The target is a polymerase nucleotidyl transferase domain-containing protein from the archaeal family Sulfolobaceae. Its binding site spans strands, helices and loops, with exposed hydrophobic side chains bordered by charged ones, many of them aspartates.

Target sequence: MEKVVENFVEKVKEKYEGKVTIVLFGSRARGDYWPSSDYDFMIFLERVEDKTKEAYEIYKLKRGFSADIIVLSKDELKDKIVEKMLEDKIVIYDGLGLFR

The binder is a nanobody, with this starting sequence: QVQLVETGGGLVQPGGSLRLSCTASGFTSSLGWMNWVRQAPGKGLEWLSGIMRDGRSTYYADSVKGRFTISRDNAKNTLYLQMNSLQPDDTAVYFCAKLFYLMARNVSPRSGFGYWGQGTQVTVSS

Predicted starting complex, target first:
């Protein structure tokens, strides 16, 4: 995983004091990506009052690479669309304990 | 300056079809996760469909599954919605949107971090 992506992950973990789950999905998780492909992250928080504001704060931590970021509360893991999007996921960090 | 512009709306008879387009400009990279959303008269926003950057990972609300097809052309920064078997209750303003969250619930066009088009009117009437 590229250094700039690792730095982003570490900044997200620091922002939420480890109370976060960070999941890679899409082509990078499936292994069918090109080197120039964007990253697709799904980021789970314990609770989210304003998802738009939270997503903006997370995007401000991203530097030097292209990514699509989707912010969810932990209870949205049960949503059938979320389950389908995460069929071929890679769990980067599971601070909320949502995955084994 | 990021801009999304929807086209292709209009008046159509029940059972008819329309194809909506959404052209994006002002982006420096590919758009990633893109969405179609509609608002019927006097109602709230209804998320319809989303598509991942790869153009093959597509998702639909139950209300439109089987009738609507989302697609994209990344070379043209254009998003499409093919709408078949249209009924009067499909009458709405249709928006394309770049969203940073899943819209299965509570979304406003005035959300601070989403990019929304101005919308295109679709009217289904005999």
């Amino acid at each position: 995983m590229e250094k700039v992506v690792e730095n982003f992950v570490e900044k997200v973990k620091e922002k939420y004091e480890g109370k976060v789950t960070i999941v890679l999905f899409g082509s990078r998780a499936r292994g069918d990506y090109w080197p120039s492909s964007d990253y697709d992250f799904m980021i789970f928080l314990e609770r989210v009052e304003d998802k738009t504001k939270e997503a903006y704060e997370i995007y401000k931590l991203k530097r030097g690479f292209s990514a699509d970021i989707i912010v969810l509360s932990k209870d949205e893991l049960k949503d059938k669309i979320v389950e389908k999007m995460l069929e071929d996921k890679i769990v980067i960090y599971d601070g909320l304990g949502l995955f084994r | 300056q990021v801009q999304l512009v929807e086209t292709g709306g209009g008046l159509v008879q029940p059972g008819g079809s329309l194809r909506l387009s959404c052209t994006a400009s002002g982006f420096t990279s590919s758009l990633g996760w893109m969405n179609w959303v509609r608002q019927a008269p006097g109602k709230g926003l209804e998320w319809l469909s989303g598509i991942m950057r790869d153009g093959r990972s597509t998702y639909y609300a139950d209300s439109v599954k089987g009738r609507f097809t989302i697609s994209r052309d990344n070379a043209k920064n254009t998003l499409y919605l093919q709408m078949n078997s249209l009924q009067p209750d499909d009458t709405a303003v249709y928006f394309c949107a770049k969203l940073f969250y899943l819209m299965a619930r509570n979304v406003s066009p005035r959300s601070g971090f989403g990019y929304w088009g101005q919308g295109t009117q679709v009217t289904v009437s005999s």

Residues are numbered sequentially along each chain, not by an antibody convention. All structures and substitution effects described here come from computational prediction rather than measurement.

## Step 1: Tyr59Phe

Binder Tyr59, in CDR2, rests against target Ile81, Lys84 and Met85. Changing it to phenylalanine has a positive predicted effect, and the variant becomes the working design, with Phe59 touching all three; the tyrosine's steady contacts extend only to Lys84 and Met85. Removing the hydroxyl probably suits this largely nonpolar helix surface.

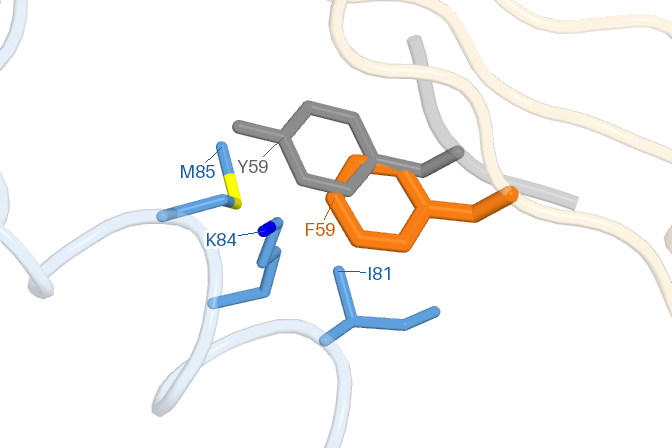
Tyr59Phe beside target Ile81, Lys84 and Met85, with the old side chain gray, the new one orange and target residues blue. Throughout, dashed lines are the polar contacts of just the one model drawn; the description keeps to bonds found in a majority of the models.

## Step 2: Asn106Asp and Phe113His

In CDR3, Asn106 has no steady partner, while Phe113 lies against target Ala55, Tyr56 and Tyr59. The predicted effect is positive, and both substitutions are kept. Asp106 forms a salt bridge with target Lys51, and His113 exchanges the old packing for a backbone hydrogen bond to target Thr52. Either polar contact could explain the gain.

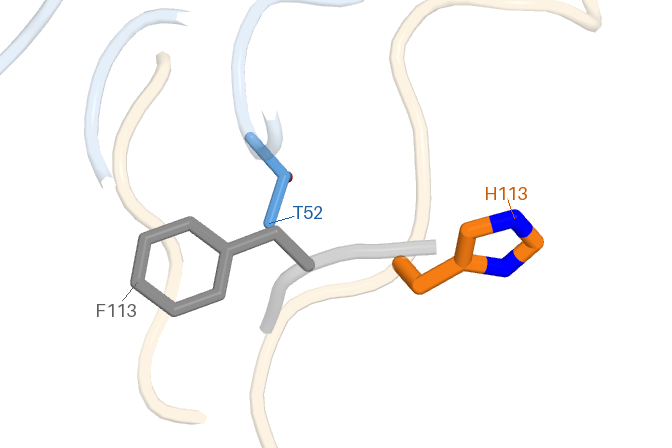
Phe113His near target Thr52, with the old binder overlaid on the new pose.

## Step 3: Gly32Leu and Arg56Leu

Gly32 in CDR1 grazes target Asp68, and Arg56 in CDR2 sits near the like-charged target Arg30. The pair is set aside, as its predicted effect is negative. Leu56 removes the repulsion and Leu32 reaches target Phe25, Asp40, Asp68 and Ile70. However, binder Trp33 loses its backbone hydrogen bond to target Asp68, and binder Leu102 leaves target Met85. The added bulk may disturb existing contacts.

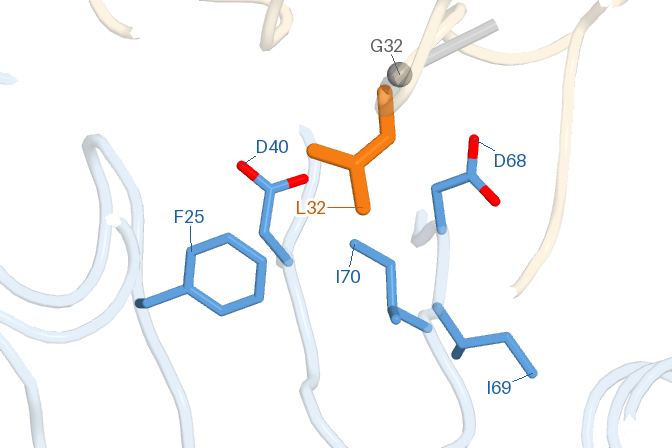
Gly32Leu among target Phe25, Asp40, Asp68 and Ile70.

## Step 4: Leu102Tyr

Leu102 in CDR3 nestles among target Ile70, Leu72, Ile81 and Met85. Tyrosine has a negative predicted effect, so leucine stays. Tyr102 gains hydrogen bonds, including one to target Asp79, but gives up Ile70 and Met85. Those bonds apparently cannot repay the loss of a close hydrophobic fit.

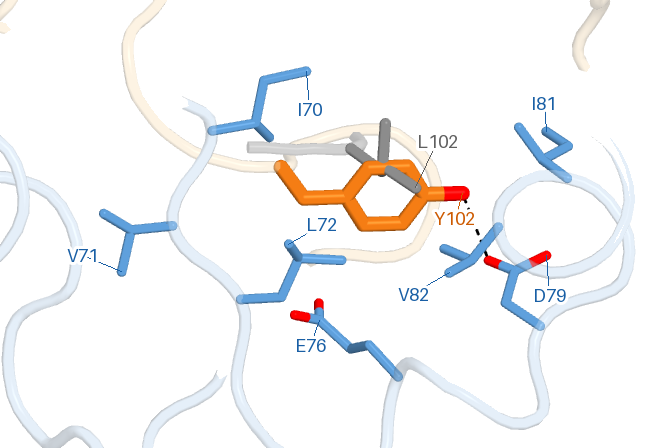
Leu102Tyr with target Ile70, Leu72, Glu76, Asp79 and Ile81.

## Step 5: Asp54Leu and Asp106Ser

Binder Asp54, in CDR2, and Asp106 form salt bridges with target Arg30 and Lys51, respectively. Replacing both gives a negative predicted effect, and the aspartates remain. The pose shifts, with Leu54 against target Asp38 and Ser106 lacking a stable partner. Lost charge pairing is the likely cause, though the share of each bridge is unknown.

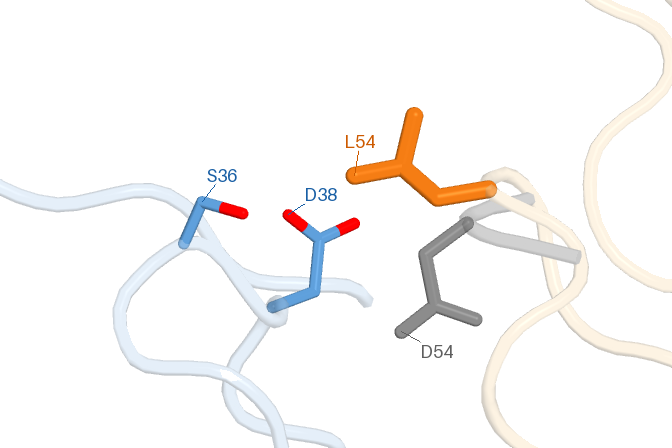
Asp54Leu near target Ser36 and Asp38, with the old binder overlaid on the new pose.

## Step 6: Asp106Glu and Ser111Trp

Asp106 pairs with target Lys51, while Ser111, also in CDR3, skims target residues Glu49 to Thr52. Here the predicted effect is negative, and neither change is kept. Neither new side chain holds a target contact. Glutamate may be too long for the bridge despite its charge, or tryptophan may unsettle the loop.

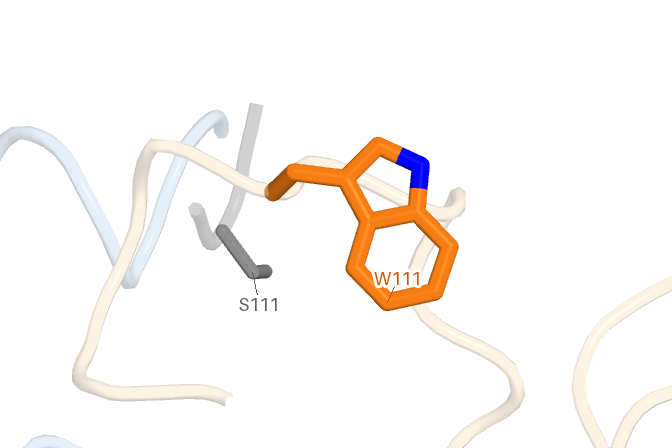
Ser111Trp, with the old binder overlaid on the new pose and no target residue close enough to draw.

## Step 7: Met52Ser

Met52 in CDR2 touches target Phe25 and Met85. With serine, the predicted effect is strongly negative, so methionine is retained. The nanobody can no longer be placed reliably on the target, which suggests that a short polar side chain cannot replace this hydrophobic anchor.

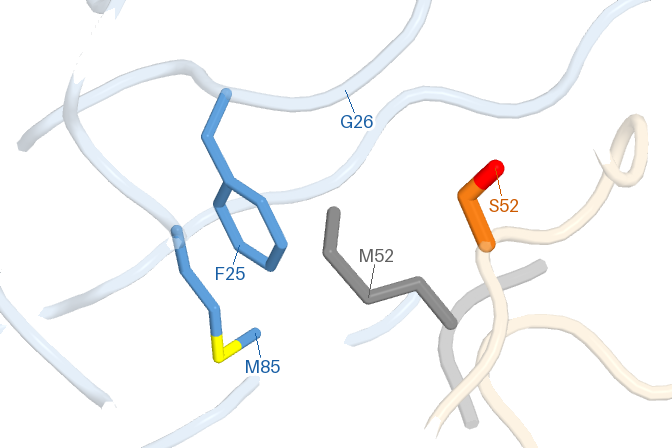
Met52Ser with target Phe25, Gly26 and Met85.

## Step 8: Ser29Asn and Arg53Tyr

Ser29 in CDR1 brushes target Ser66 and Ala67, while Arg53 in CDR2 forms salt bridges with target Asp38 and Asp40. A negative predicted effect leaves the working design unchanged. Asn29 remains peripheral and Tyr53 makes no lasting contact. Losing the positive charge beside these aspartates is the likelier explanation, although it is not tested alone.

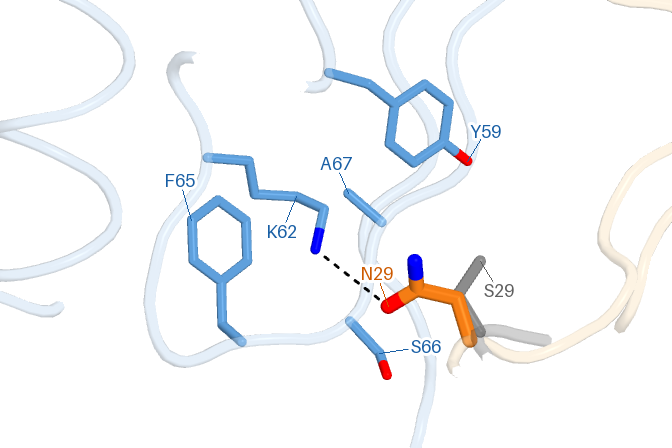
Ser29Asn near target Tyr59, Lys62, Phe65 and Ser66.

## Step 9: Asp54Asn and Arg105Tyr

Asp54 pairs with target Arg30, and Arg105 in CDR3 with target Asp79. Together the substitutions have a strongly negative predicted effect and are dropped. Asn54 lies against target Asp38, while Tyr105 is disengaged. Neutral side chains cannot maintain the salt bridges, and either loss may contribute.

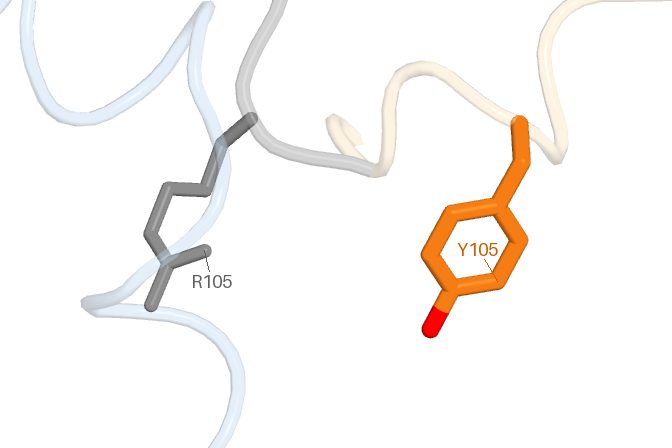
Arg105Tyr, with the old binder overlaid on the new pose and no target residue close enough to draw.

## Step 10: Phe59Glu

Binder Phe59 covers target Ile81, Lys84 and Met85. The predicted effect of glutamate is strongly negative, and phenylalanine stays. Glu59 gains a salt bridge to Lys84 but loses Met85, and binder Phe100 parts from target Tyr59. An ion pair seems poor compensation for the ring's nonpolar surface.

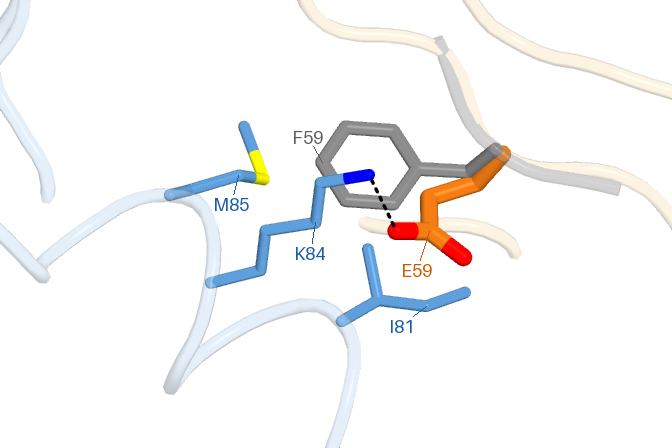
Phe59Glu beside target Ile81, Lys84 and Met85.

## Step 11: Gly32Arg and Leu102Tyr

Gly32 lightly contacts target Asp68, and Leu102 meets target Ile70, Leu72, Ile81 and Met85. This combination is rejected, its predicted effect being strongly negative. Arg32 gains no partner, Tyr102 contacts target Asp79 and Ile81, and the pose shifts, costing binder Trp33 its hold on target Asp68 and Ile70. Since Leu102Tyr alone is less damaging, arginine probably adds to the penalty.

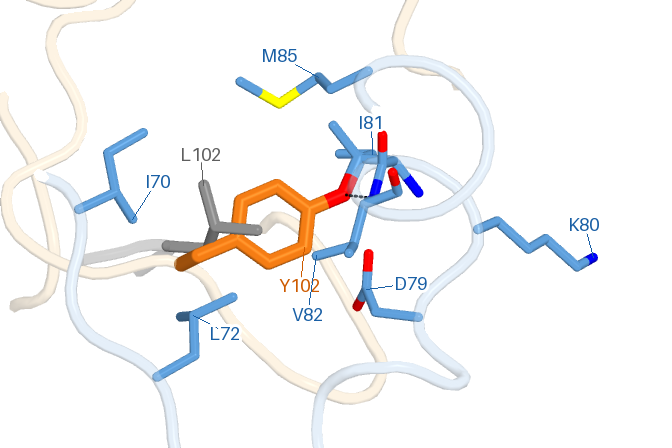
Leu102Tyr with target Ile70, Leu72, Asp79, Ile81 and Met85.

## Step 12: Leu102Trp

Tryptophan now replaces Leu102 in the same hydrophobic patch. Its predicted effect is strongly negative, and it is not adopted. Trp102 extends to target Glu76, Asp79 and Val82 but loses target Ile70, while binder Phe100 loses target Ala55. Like tyrosine, it appears too bulky to sit as leucine does.

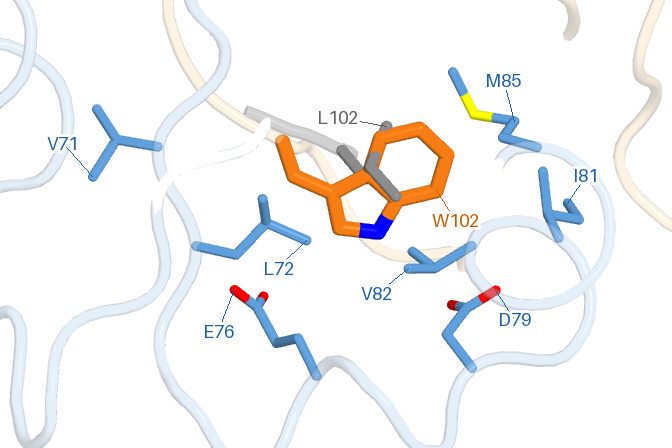
Leu102Trp with target Leu72, Glu76, Asp79, Ile81, Val82 and Met85.

## Step 13: Leu102Ile

Leu102, still against target Ile70, Leu72, Ile81 and Met85, is exchanged for its isomer. The predicted effect is positive, and Ile102 joins the working design. It touches the same residues, while binder Asp106 moves near the like-charged target Glu76, so the contacts do not explain the gain. Branching closer to the backbone may improve the fit.

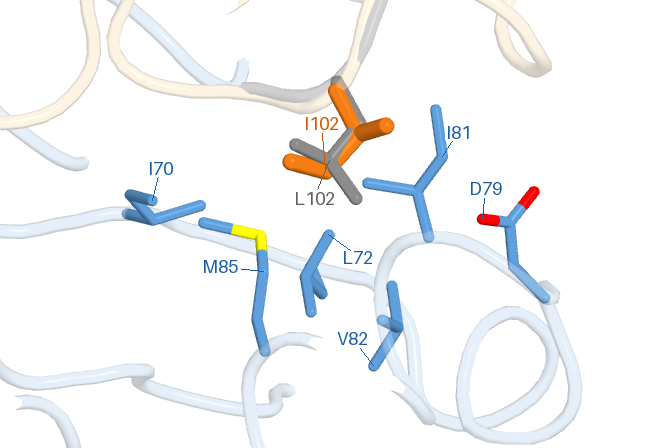
Leu102Ile among target Ile70, Leu72, Ile81 and Met85.

## Step 14: Met52Asn

Binder Met52 spans target Phe25 and Met85. Asparagine brings a strongly negative predicted effect and is discarded. As with serine, no dependable binding arrangement emerges, again suggesting a need for a long nonpolar side chain.

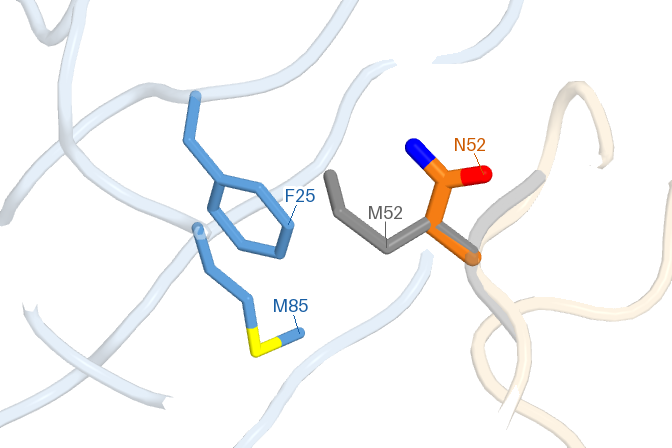
Met52Asn near target Phe25 and Met85, with the variant overlaid on the earlier pose.

## Step 15: Trp33Leu

Trp33 in CDR1 rests on target Ile70 and Met85 and makes a backbone hydrogen bond to target Asp68. For leucine the predicted effect is strongly negative, so tryptophan remains. Leu33 keeps only Met85, and as the pose shifts, binder Ser30 and Arg53 lose bonds to target Asp38 and Asp40, respectively. The large indole probably helps position the surrounding loops.

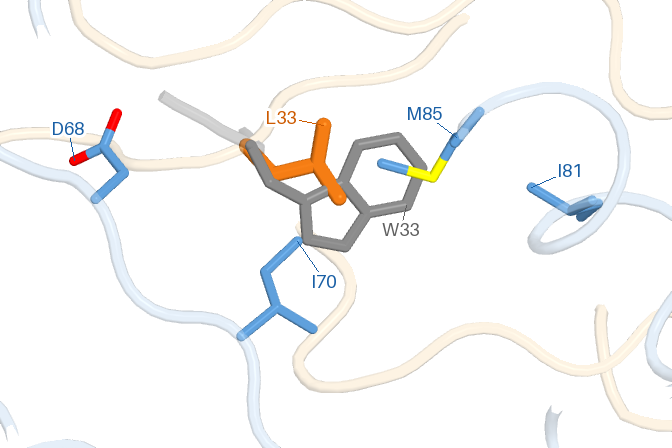
Trp33Leu with target Asp68, Ile70, Ile81 and Met85.

## Step 16: Phe100Val

Phe100 in CDR3 lies against target Ala55, Tyr56 and Tyr59, its backbone hydrogen-bonded to that of target Val71. The substitution has a strongly negative predicted effect and is not kept. In a shifted pose, Val100 only grazes target Thr52, and binder Ser111 loses its hydrogen bonds to that residue. Valine is probably too short to anchor the loop against the helix.

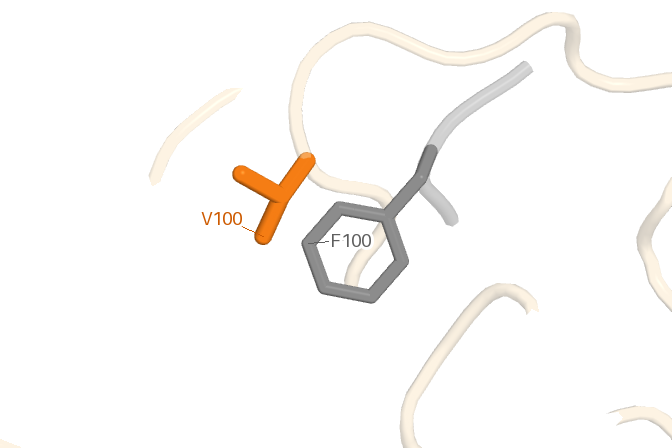
Phe100Val, with the old binder overlaid on the new pose and no target residue close enough to draw.

## The final design

The best design of the series carries Tyr59Phe, Leu102Ile, Asn106Asp and Phe113His. Their combined predicted effect relative to the start is strongly positive, and the interface is modelled with confidence.

Final sequence: QVQLVETGGGLVQPGGSLRLSCTASGFTSSLGWMNWVRQAPGKGLEWLSGIMRDGRSTFYADSVKGRFTISRDNAKNTLYLQMNSLQPDDTAVYFCAKLFYIMARDVSPRSGHGYWGQGTQVTVSS

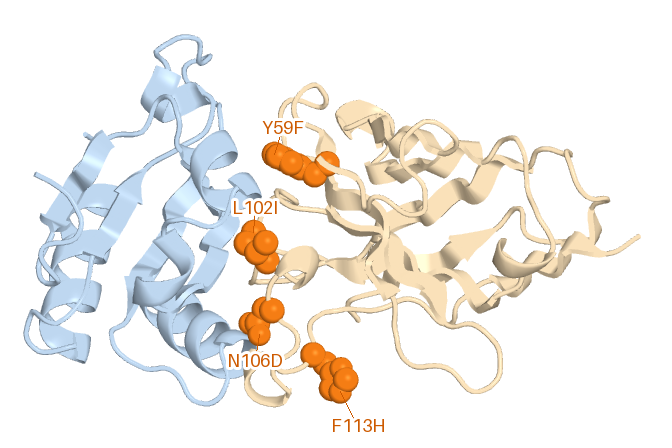
The final complex, with the target pale blue, the binder pale orange and side chains that differ from the start as orange spheres.

## What the target wants from a binder

The predictions favor a closely fitted hydrophobic center. On the binder, this means large aromatic side chains at Trp33 and Phe100, a long nonpolar Met52 against target Phe25 and Met85, Phe59 on the helix bearing target Ile81, and a compact aliphatic Ile102 beside target Ile70 and Leu72.

Around this center they favor complementary charges, although the evidence comes from paired substitutions. Binder Arg53 meets target Asp38 and Asp40, while binder Asp54, Arg105 and Asp106 meet target Arg30, Asp79 and Lys51, respectively.

The predictions argue against polar residues at binder position 52, a negative charge at 59, smaller side chains at 33 and 100, aromatic rings at 102 and probably bulk at 32. Added contacts are not favored when they displace the central hydrophobic packing.